# A nanobody on the greasy, charged face of a carrier domain

How does a binder grip a surface that is greasy in one spot and charged in the next? That is the problem posed by the carrier domain of cyclosporin synthetase (simA) from *Tolypocladium inflatum*, part of the enzyme that assembles the peptide cyclosporin. On one of its helices, I8, V9 and C11 offer hydrophobic contact, while D5, E7 and E12 bring negative charge. Nearby, R47 and R48 bring positive charge, and a loop contributes V22 and I24.

The target sequence is: APRNDTEIVLCEEYADILGTEVGITDNFFDMGGHSLMATKLAARLSRRLDTRVTVKEVFDKPVLADLAASIEQGS

The binder is a nanobody, a single antibody domain that reaches its target mainly through three loops, CDR1 to CDR3. Numbering is sequential along each chain.

The starting nanobody is: QVQLVESGGGLVQAGGSLRLSCGASGTKISSAVMGWYRQASGKQRELVASIFISGRKDYADSVKGRFTISRDNAKNTVYLQMNSLKPEDTAVYYCKAALLDDDWFFTYWGQGTQVTVSS

This is the structural model for those sequences.
């Protein structure tokens, strides 16, 4: 259950910021993301997931499922 | 096919209350992040409240303390209790379901229900 919430929220924010449909195996930067968008993503995720998500984590784990797993482990 | 149908909107005096309902079919709301959005005339659609699969709730700052999101998984229905209504709450309110099916992300929207708050 918590994993599905994290993945869904990431998908919502990826899709909103990138302006496109996404799946959990998509890479933020391959889909057209760049550093300013990553900053916005990290801030939005931190608020919605009520946990600290850093820009570094977005760069280190650009595939959505990997970032979600990292967030779940760090919480 | 997934369908979301909002109800409970209407005209209410400032300070009053309304309860919106969003009945879902074709999916289980227990497996989705459910949200209420609103769109006032001439403005962008904005997120008002979310209820996560876990049961955690989140609210826009403008409605905290006045609005409560809840769900009844057995009835497959999400609610928005709106108290202490203000004219600035006037908008079309939309229910949204966000879910994963396999590895793919899907969203579904209701048709909207109008809430009008008179002074």
């Amino acid at each position: 259950a918590p994993r599905n919430d994290t993945e869904i929220v990431l998908c919502e924010e990826y899709a909103d910021i990138l302006g496109t449909e996404v799946g959990i195996t998509d890479n933020f930067f391959d889909m057209g993301g760049h550093s300013l968008m990553a900053t916005k993503l990290a801030a939005r995720l931190s608020r919605r997931l009520d946990t600290r998500v850093t820009v570094k984590e977005v760069f280190d784990k650009p595939v959505l499922a990997d970032l979600a797993a990292s967030i779940e482990q760090g919480s | 096919q997934v369908q979301l149908v909002e109800s409970g909107g209407g005209l209410v005096q400032a300070g009053g209350s309304l309860r919106l309902s969003c009945g879902a079919s074709g999916t289980k709301i227990s497996s989705a992040v459910m949200g209420w959005y609103r769109q006032a005339s001439g403005k962008q659609r904005e997120l008002v409240a979310s209820i996560f699969i876990s049961g955690r709730k989140d609210y826009a700052d403008s409605v905290k303390g006045r609005f409560t999101i809840s769900r009844d998984n057995a009835k497959n229905t999400v609610y928005l209790q709106m108290n202490s209504l203000k004219p600035e709450d006037t908008a079309v309110y939309y229910c949204k379901a966000a879910l994963l099916d396999d590895d793919w992300f899907f969203t579904y929207w209701g048709q909207g229900t109008q809430v009008t708050v008179s002074s």

In this design, CDR2 sits by the target's D5 and R48, while CDR3 covers E12, I8 and I24. Every structure here, and every gain, loss or tie, is a computational estimate, not a laboratory measurement. Each variant is built from the best design so far, which at first is the starting nanobody.

## CDR3 beside E12 and I24

The first variant is A98S + D103G. Binder A98 rests against the target's E12 with only a small methyl group. Binder D103 touches I24 and shares a backbone-to-backbone hydrogen bond with it. Together, A98S + D103G appear to improve predicted binding to the target, and both are carried forward. S98 now hydrogen-bonds to E12, while G103 keeps only a marginal contact with I24. A polar hydroxyl plausibly suits an acidic neighbor better than a methyl does, but the pair is not separated, so neither substitution earns sole credit.

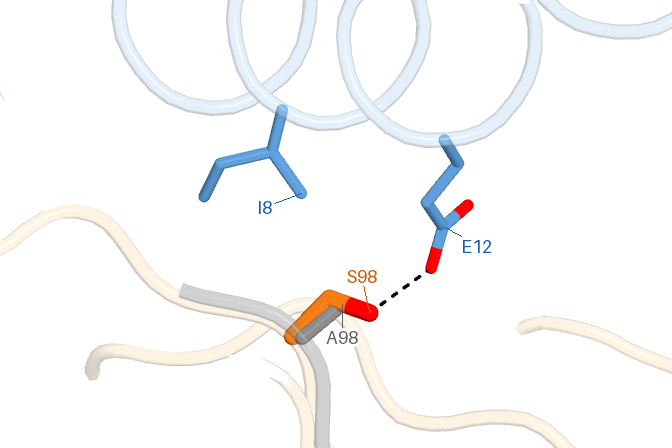
A98S beside the target's I8 and E12, with the old side chain in gray, the new one in orange and the target's residues in blue. Here and below, any dashes link polar atoms that lie close in one sampled model; the discussion ignores those that don't recur across predictions.

## CDR2 around D5

Next comes F52V + I53Y. Binder F52 lies against the target's D5 and V9; its neighbor I53 touches D5 and hydrogen-bonds to it through its backbone. With this variant on the binder, predicted affinity decreases greatly relative to the best design so far, which stays in place. Y53 spreads over P2, R3, N4 and D5 and hydrogen-bonds to the backbone of R3 and N4, but V52 no longer reaches V9. Elsewhere, the binder loses V33's contact with D5, R56's hydrogen bond to R48's backbone and D61's salt bridge with R47. The bulkier residue at 53 may disturb the surrounding fit, though the two changes can't be told apart.

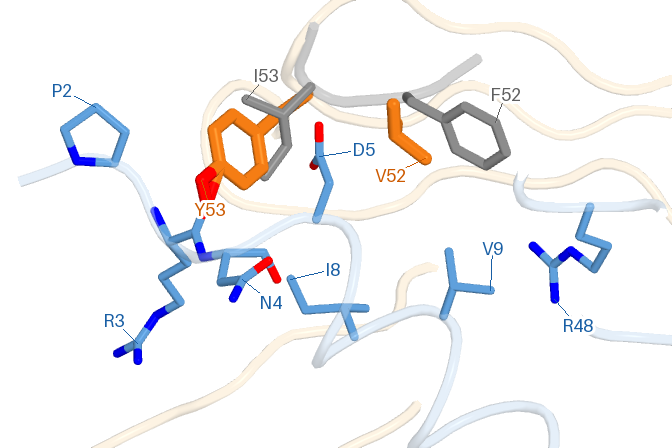
F52V and I53Y near the target's P2, R3, N4, D5, V9 and R48.

I53R tests that second position alone, replacing a greasy side chain beside D5 with a long, positively charged one. For this binder, association with the target is predicted to be disfavored relative to the best design so far, and I53 stays. R53 keeps the backbone hydrogen bond to D5 and adds contact with N4, yet no salt bridge to D5 appears. V33 loses D5, and D61 loses its salt bridge with R47. The likely lesson is that charge at 53 doesn't repay the loss of a compact hydrophobic residue.

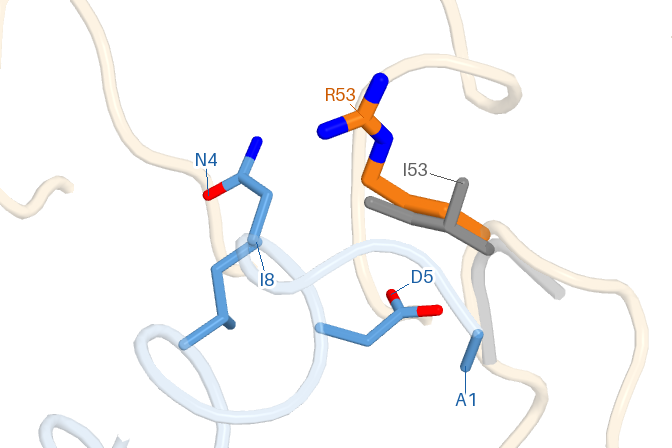
I53R beside the target's N4 and D5.

I53M + F105L pairs the same CDR2 position with one in CDR3, where binder F105 lies against the target's C11 and E12. Swapping in both is predicted to leave the binder an equally good one, so the best design so far is unchanged. M53 keeps I53's contacts and adds N4. L105 holds on to C11 and E12 and gains a backbone-to-backbone hydrogen bond with V22. Both replacements are still hydrophobic, which may be why little changes, though opposing effects could also cancel.

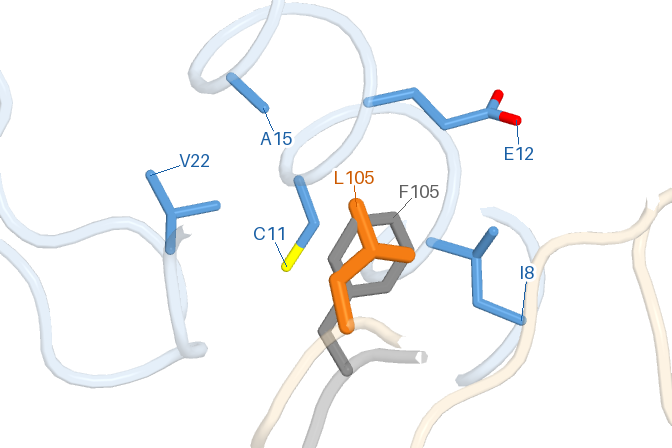
F105L, from the variant that also carries I53M, near the target's C11, E12 and V22.

The variant I29V + F52Y + I53R changes a CDR1 residue with no lasting target contact, along with F52 and I53 at D5. Set against the best design so far, it is predicted to underperform, and none of the three is kept. Y52 retains D5 and V9 and adds a hydrogen bond to R48's backbone, while R53 still meets D5, but V33 loses its contact there. The drop is consistent with the cost of I53R alone, although this set doesn't isolate it.

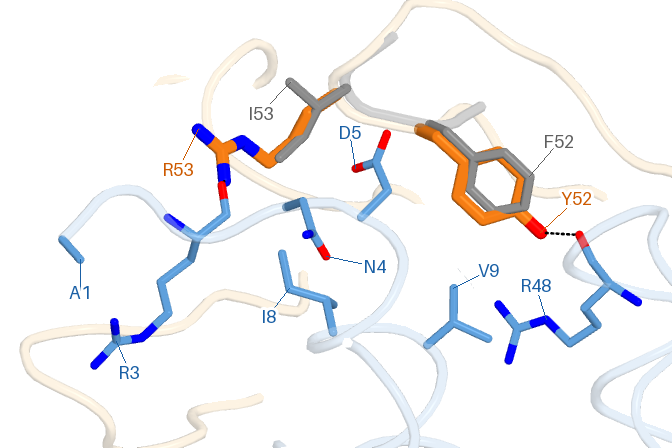
F52Y and I53R around the target's D5, V9 and R48.

So here's the deal with F52E + I53N, which makes both D5-facing side chains polar: it is predicted to bind the target worse, and the best design so far holds. N53 adds a side-chain hydrogen bond to D5, but E52 sets a second negative charge close to that same aspartate. V33 loses D5, while L47 and S50 lose R48. Repulsion between E52 and D5 is a reasonable suspect, but the pair leaves the blame shared.

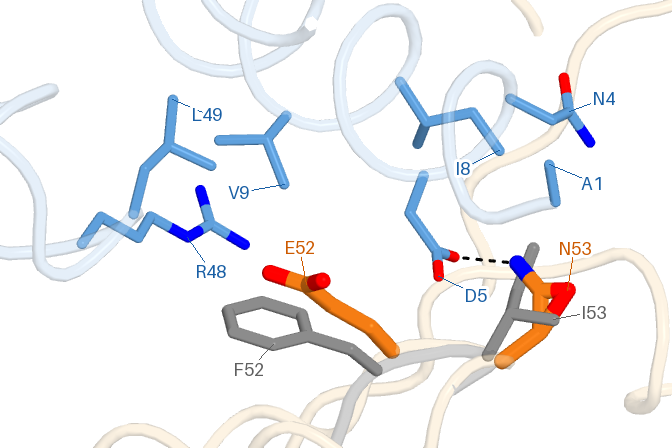
F52E and I53N facing the target's D5, V9 and R48.

## CDR2 near R48, and the tip of CDR3

S50D + R56E moves to the target's basic side. Binder S50 hydrogen-bonds to R48, and binder R56 hydrogen-bonds to R48's backbone while resting against L49. The combination appears to impair predicted binding to the target, so S50 and R56 remain. D50 does form a salt bridge with R48, but E56 loses its lasting contacts, and D61's salt bridge with R47 disappears. The new ionic contact probably doesn't make up for what is lost around it.

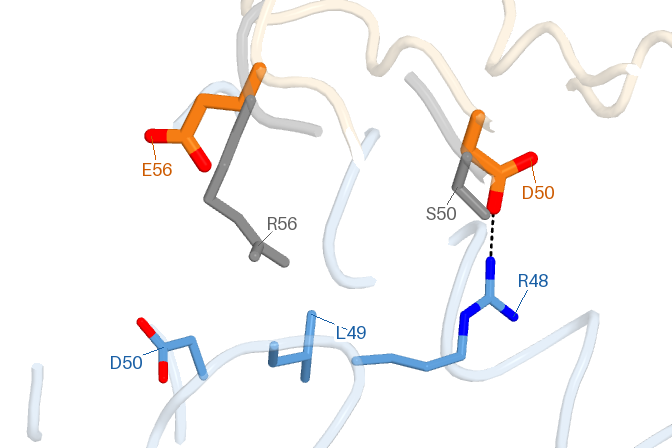
S50D and R56E near the target's R48 and L49.

W104R swaps a large aromatic residue in CDR3 for a positively charged one. In the best design so far, W104 has no lasting contact with the target. With W104R on the binder, predicted affinity increases relative to that design, and R104 is carried forward. R104 has no lasting contact either, so the interface doesn't explain the gain.

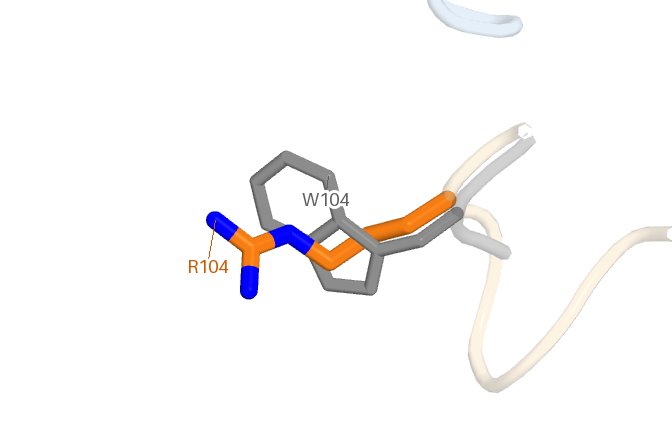
W104R in CDR3, with no target residue close enough to be drawn.

F52Y + I53R + D58Y returns to CDR2. F52 and I53 have their usual contacts at D5, while binder D58 only grazes the target's R48. For this binder, the predicted association is on par with the best design so far, which is kept. Y52 adds a hydrogen bond to R48's backbone, R53 reaches N4 as well as D5, and Y58 lies against both R47 and R48. D61's salt bridge with R47 is lost. Gains from the tyrosines may be offsetting the cost of R53, but the set can't prove it.

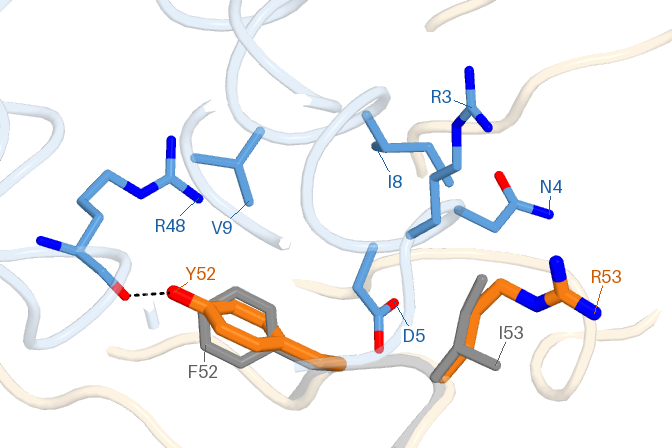
F52Y and I53R near the target's N4, D5, V9 and R48.

## The CDR3 core: E12, I8 and I24

S98G + L100M + G103K alters three CDR3 positions. S98 hydrogen-bonds to the target's E12, L100 nestles against E7, I8 and I24, and G103 only brushes I24. Swapping in all three is predicted to leave a far weaker binder, and the best design so far stands. G98 loses E12, and M100 keeps only I24. K103 gains contact and a backbone hydrogen bond at I24, but over in CDR2, I53 loses D5. Losing polar contact at 98 and hydrophobic coverage at 100 plausibly hurts, in unknown proportions.

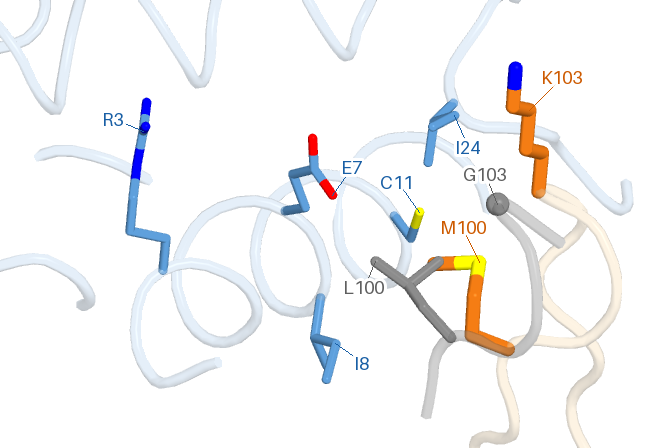
L100M and G103K near the target's E7, I8 and I24.

R56S + S98R + L100M touches both loops: R56 at R48's backbone, S98 at E12, and L100 in its hydrophobic patch. Measured against the best design so far, this set is predicted to fall far short, and it is set aside. The model offers no reliable binding arrangement, so there are no new contacts from which to draw a reason.

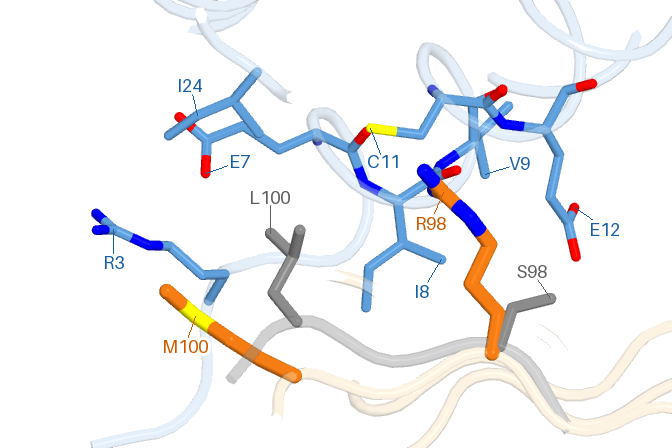
S98R and L100M laid onto the earlier design's position, near the target's E7, I8, E12 and I24.

## Both loops, from D5 to the arginines

I53N now stands alone, replacing the greasy side chain beside D5 with a polar one. So how does it do? It is predicted to bind the target worse, and I53 remains. N53 keeps every contact I53 had and adds a side-chain hydrogen bond to D5. That extra bond apparently doesn't pay for the lost hydrophobic character.

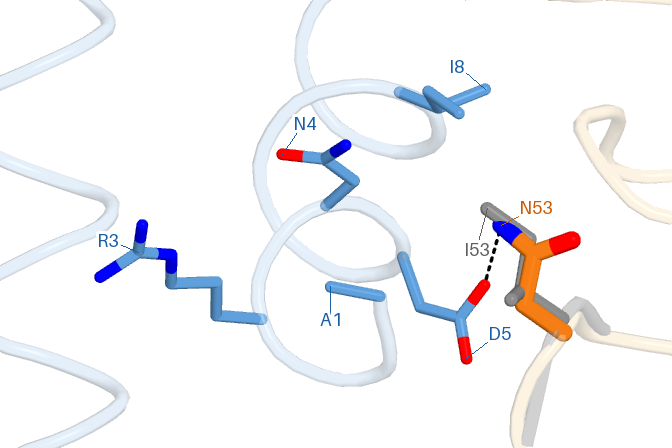
I53N beside the target's D5 and its neighbors R3 and N4.

F52Y + L100I + F105L changes three hydrophobic contacts: F52 at D5 and V9, L100 at E7, I8 and I24, and F105 at C11 and E12. Together they appear to impair predicted binding to the target, so none is kept. The direct contacts largely survive, and L105 adds a backbone hydrogen bond with V22. However, L47 and S50 both lose R48. That may contribute, but no single substitution can be blamed.

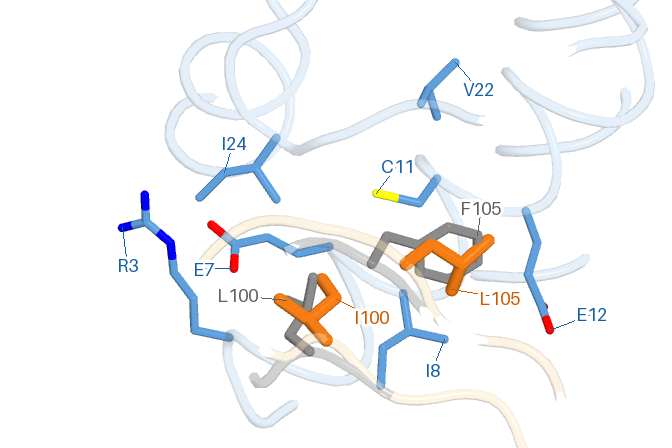
L100I and F105L near the target's E7, I8, C11, E12 and I24.

S50L + I53V + S98G removes a hydrogen-bonding side chain at R48 and another at E12, and trims the hydrophobic one at D5. With this variant on the binder, predicted affinity decreases greatly relative to the best design so far, which is retained. Again the modelled arrangement is too uncertain to read contacts from. Losing both polar side chains is a plausible cause, not a demonstrated one.

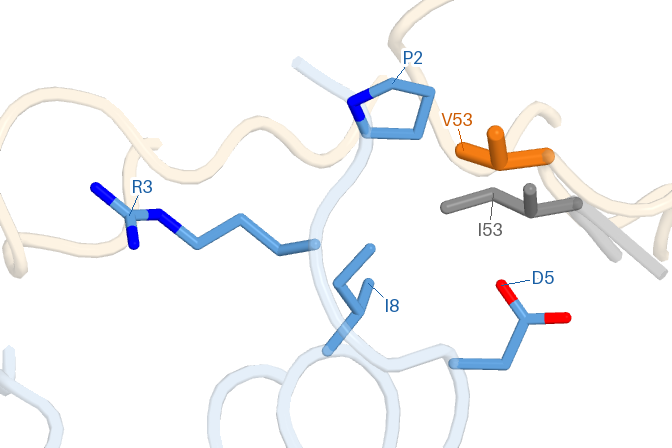
I53V near the target's P2, R3 and D5.

S31E + F52Y + F105L combines a CDR1 residue that has no lasting contact with two that do: F52 at D5 and V9, and F105 at C11 and E12. The predicted association is disfavored relative to the best design so far, and the set is dropped. Y52 gains R48's backbone, L105 keeps C11 and E12, and E31 still touches nothing lasting. L47 and S50 lose R48, but the source of the drop stays unresolved.

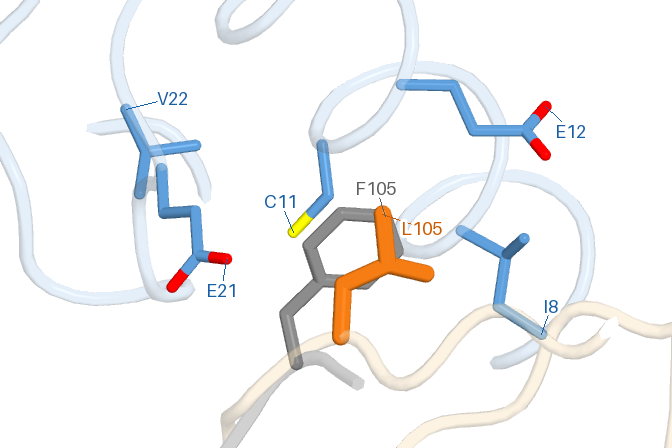
F105L near the target's C11, E12 and V22.

T107Y puts a large aromatic residue at a CDR3 position with no lasting target contact. It is predicted to leave the binder an equally good one, so T107 stays. Y107 makes no lasting contact either, which fits the absence of change.

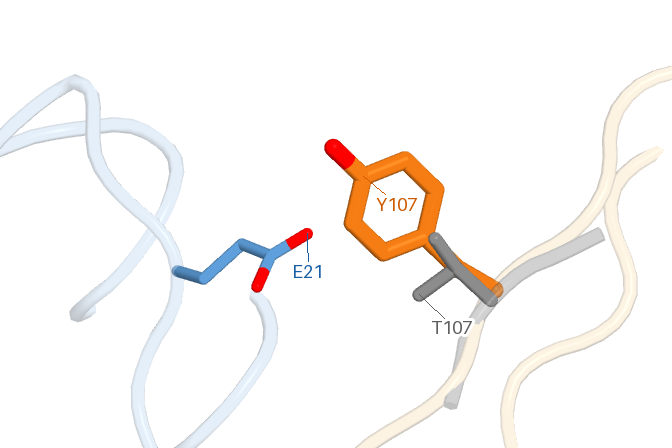
T107Y, with the target's E21 nearby.

F52Y + D58Y + D101S works on CDR2's contacts at D5, V9 and R48, plus a CDR3 aspartate, D101, that has no lasting contact. Against the best design so far, this set is predicted to outperform, and all three are carried forward. Y52 keeps D5 and V9 and hydrogen-bonds to R48's backbone; Y58 covers R47 and R48. S101 makes no lasting contact. An aromatic ring is a natural partner for arginine, so Y58 plausibly helps, but the three share the credit.

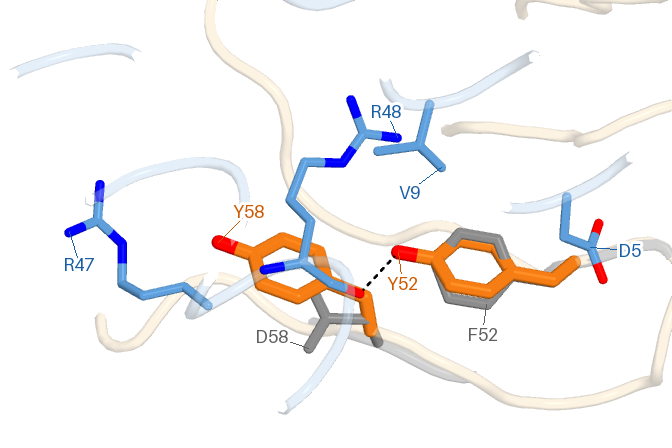
F52Y and D58Y near the target's D5, V9, R47 and R48.

## The resulting interface

That last variant is the overall best, predicted to bind far better than the starting nanobody. It carries F52Y, D58Y, A98S, D101S, D103G and W104R.

The final sequence is: QVQLVESGGGLVQAGGSLRLSCGASGTKISSAVMGWYRQASGKQRELVASIYISGRKYYADSVKGRFTISRDNAKNTVYLQMNSLKPEDTAVYYCKASLLSDGRFFTYWGQGTQVTVSS

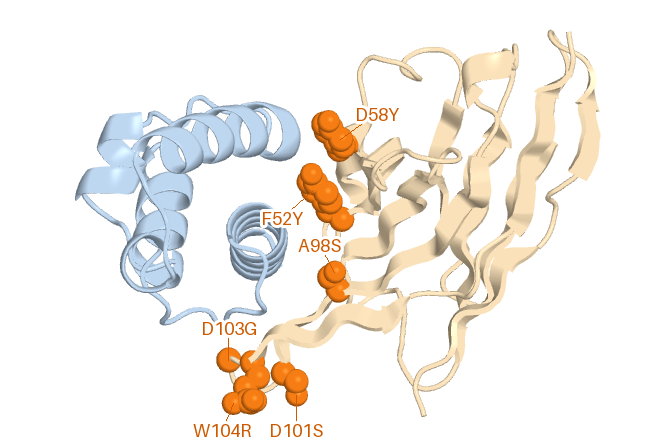
The whole final complex, with the target in pale blue, the binder in pale orange, and the side chains that differ from the start as orange spheres.

## What this target wants from a binder

At the target's D5, the predictions favor a compact hydrophobic residue at binder position 53. Arginine and asparagine each lose there on their own, even with D5's contacts intact; methionine is tolerated in a pair. Position 52 suits an aromatic residue that covers D5 and V9. Tyrosine can also reach R48's backbone, though it appears in losing sets as well as the winning one. Glutamate there risks repelling D5.

Around R47 and R48, the predictions favor keeping S50 and R56 and placing tyrosine at 58. Their evidence comes only from combinations.

On the CDR3 side, a small polar serine at 98 suits E12, and leucine at 100 fills the patch formed by E7, I8 and I24. Every set that replaces either one after S98 is in place is predicted to lose, though none tests them singly. Phenylalanine at 105 is the safer choice over C11 and E12, since leucine there ties once and loses twice, always in company. K96, which forms a salt bridge with E12, and S54, which hydrogen-bonds to D5, are never varied, so their importance is inferred from contacts alone.

Finally, W104R is a reminder that a residue without lasting contact can still shift the prediction. What the predictions favor avoiding is a new charge or polar group at 53 that gives up hydrophobic character for one more bond.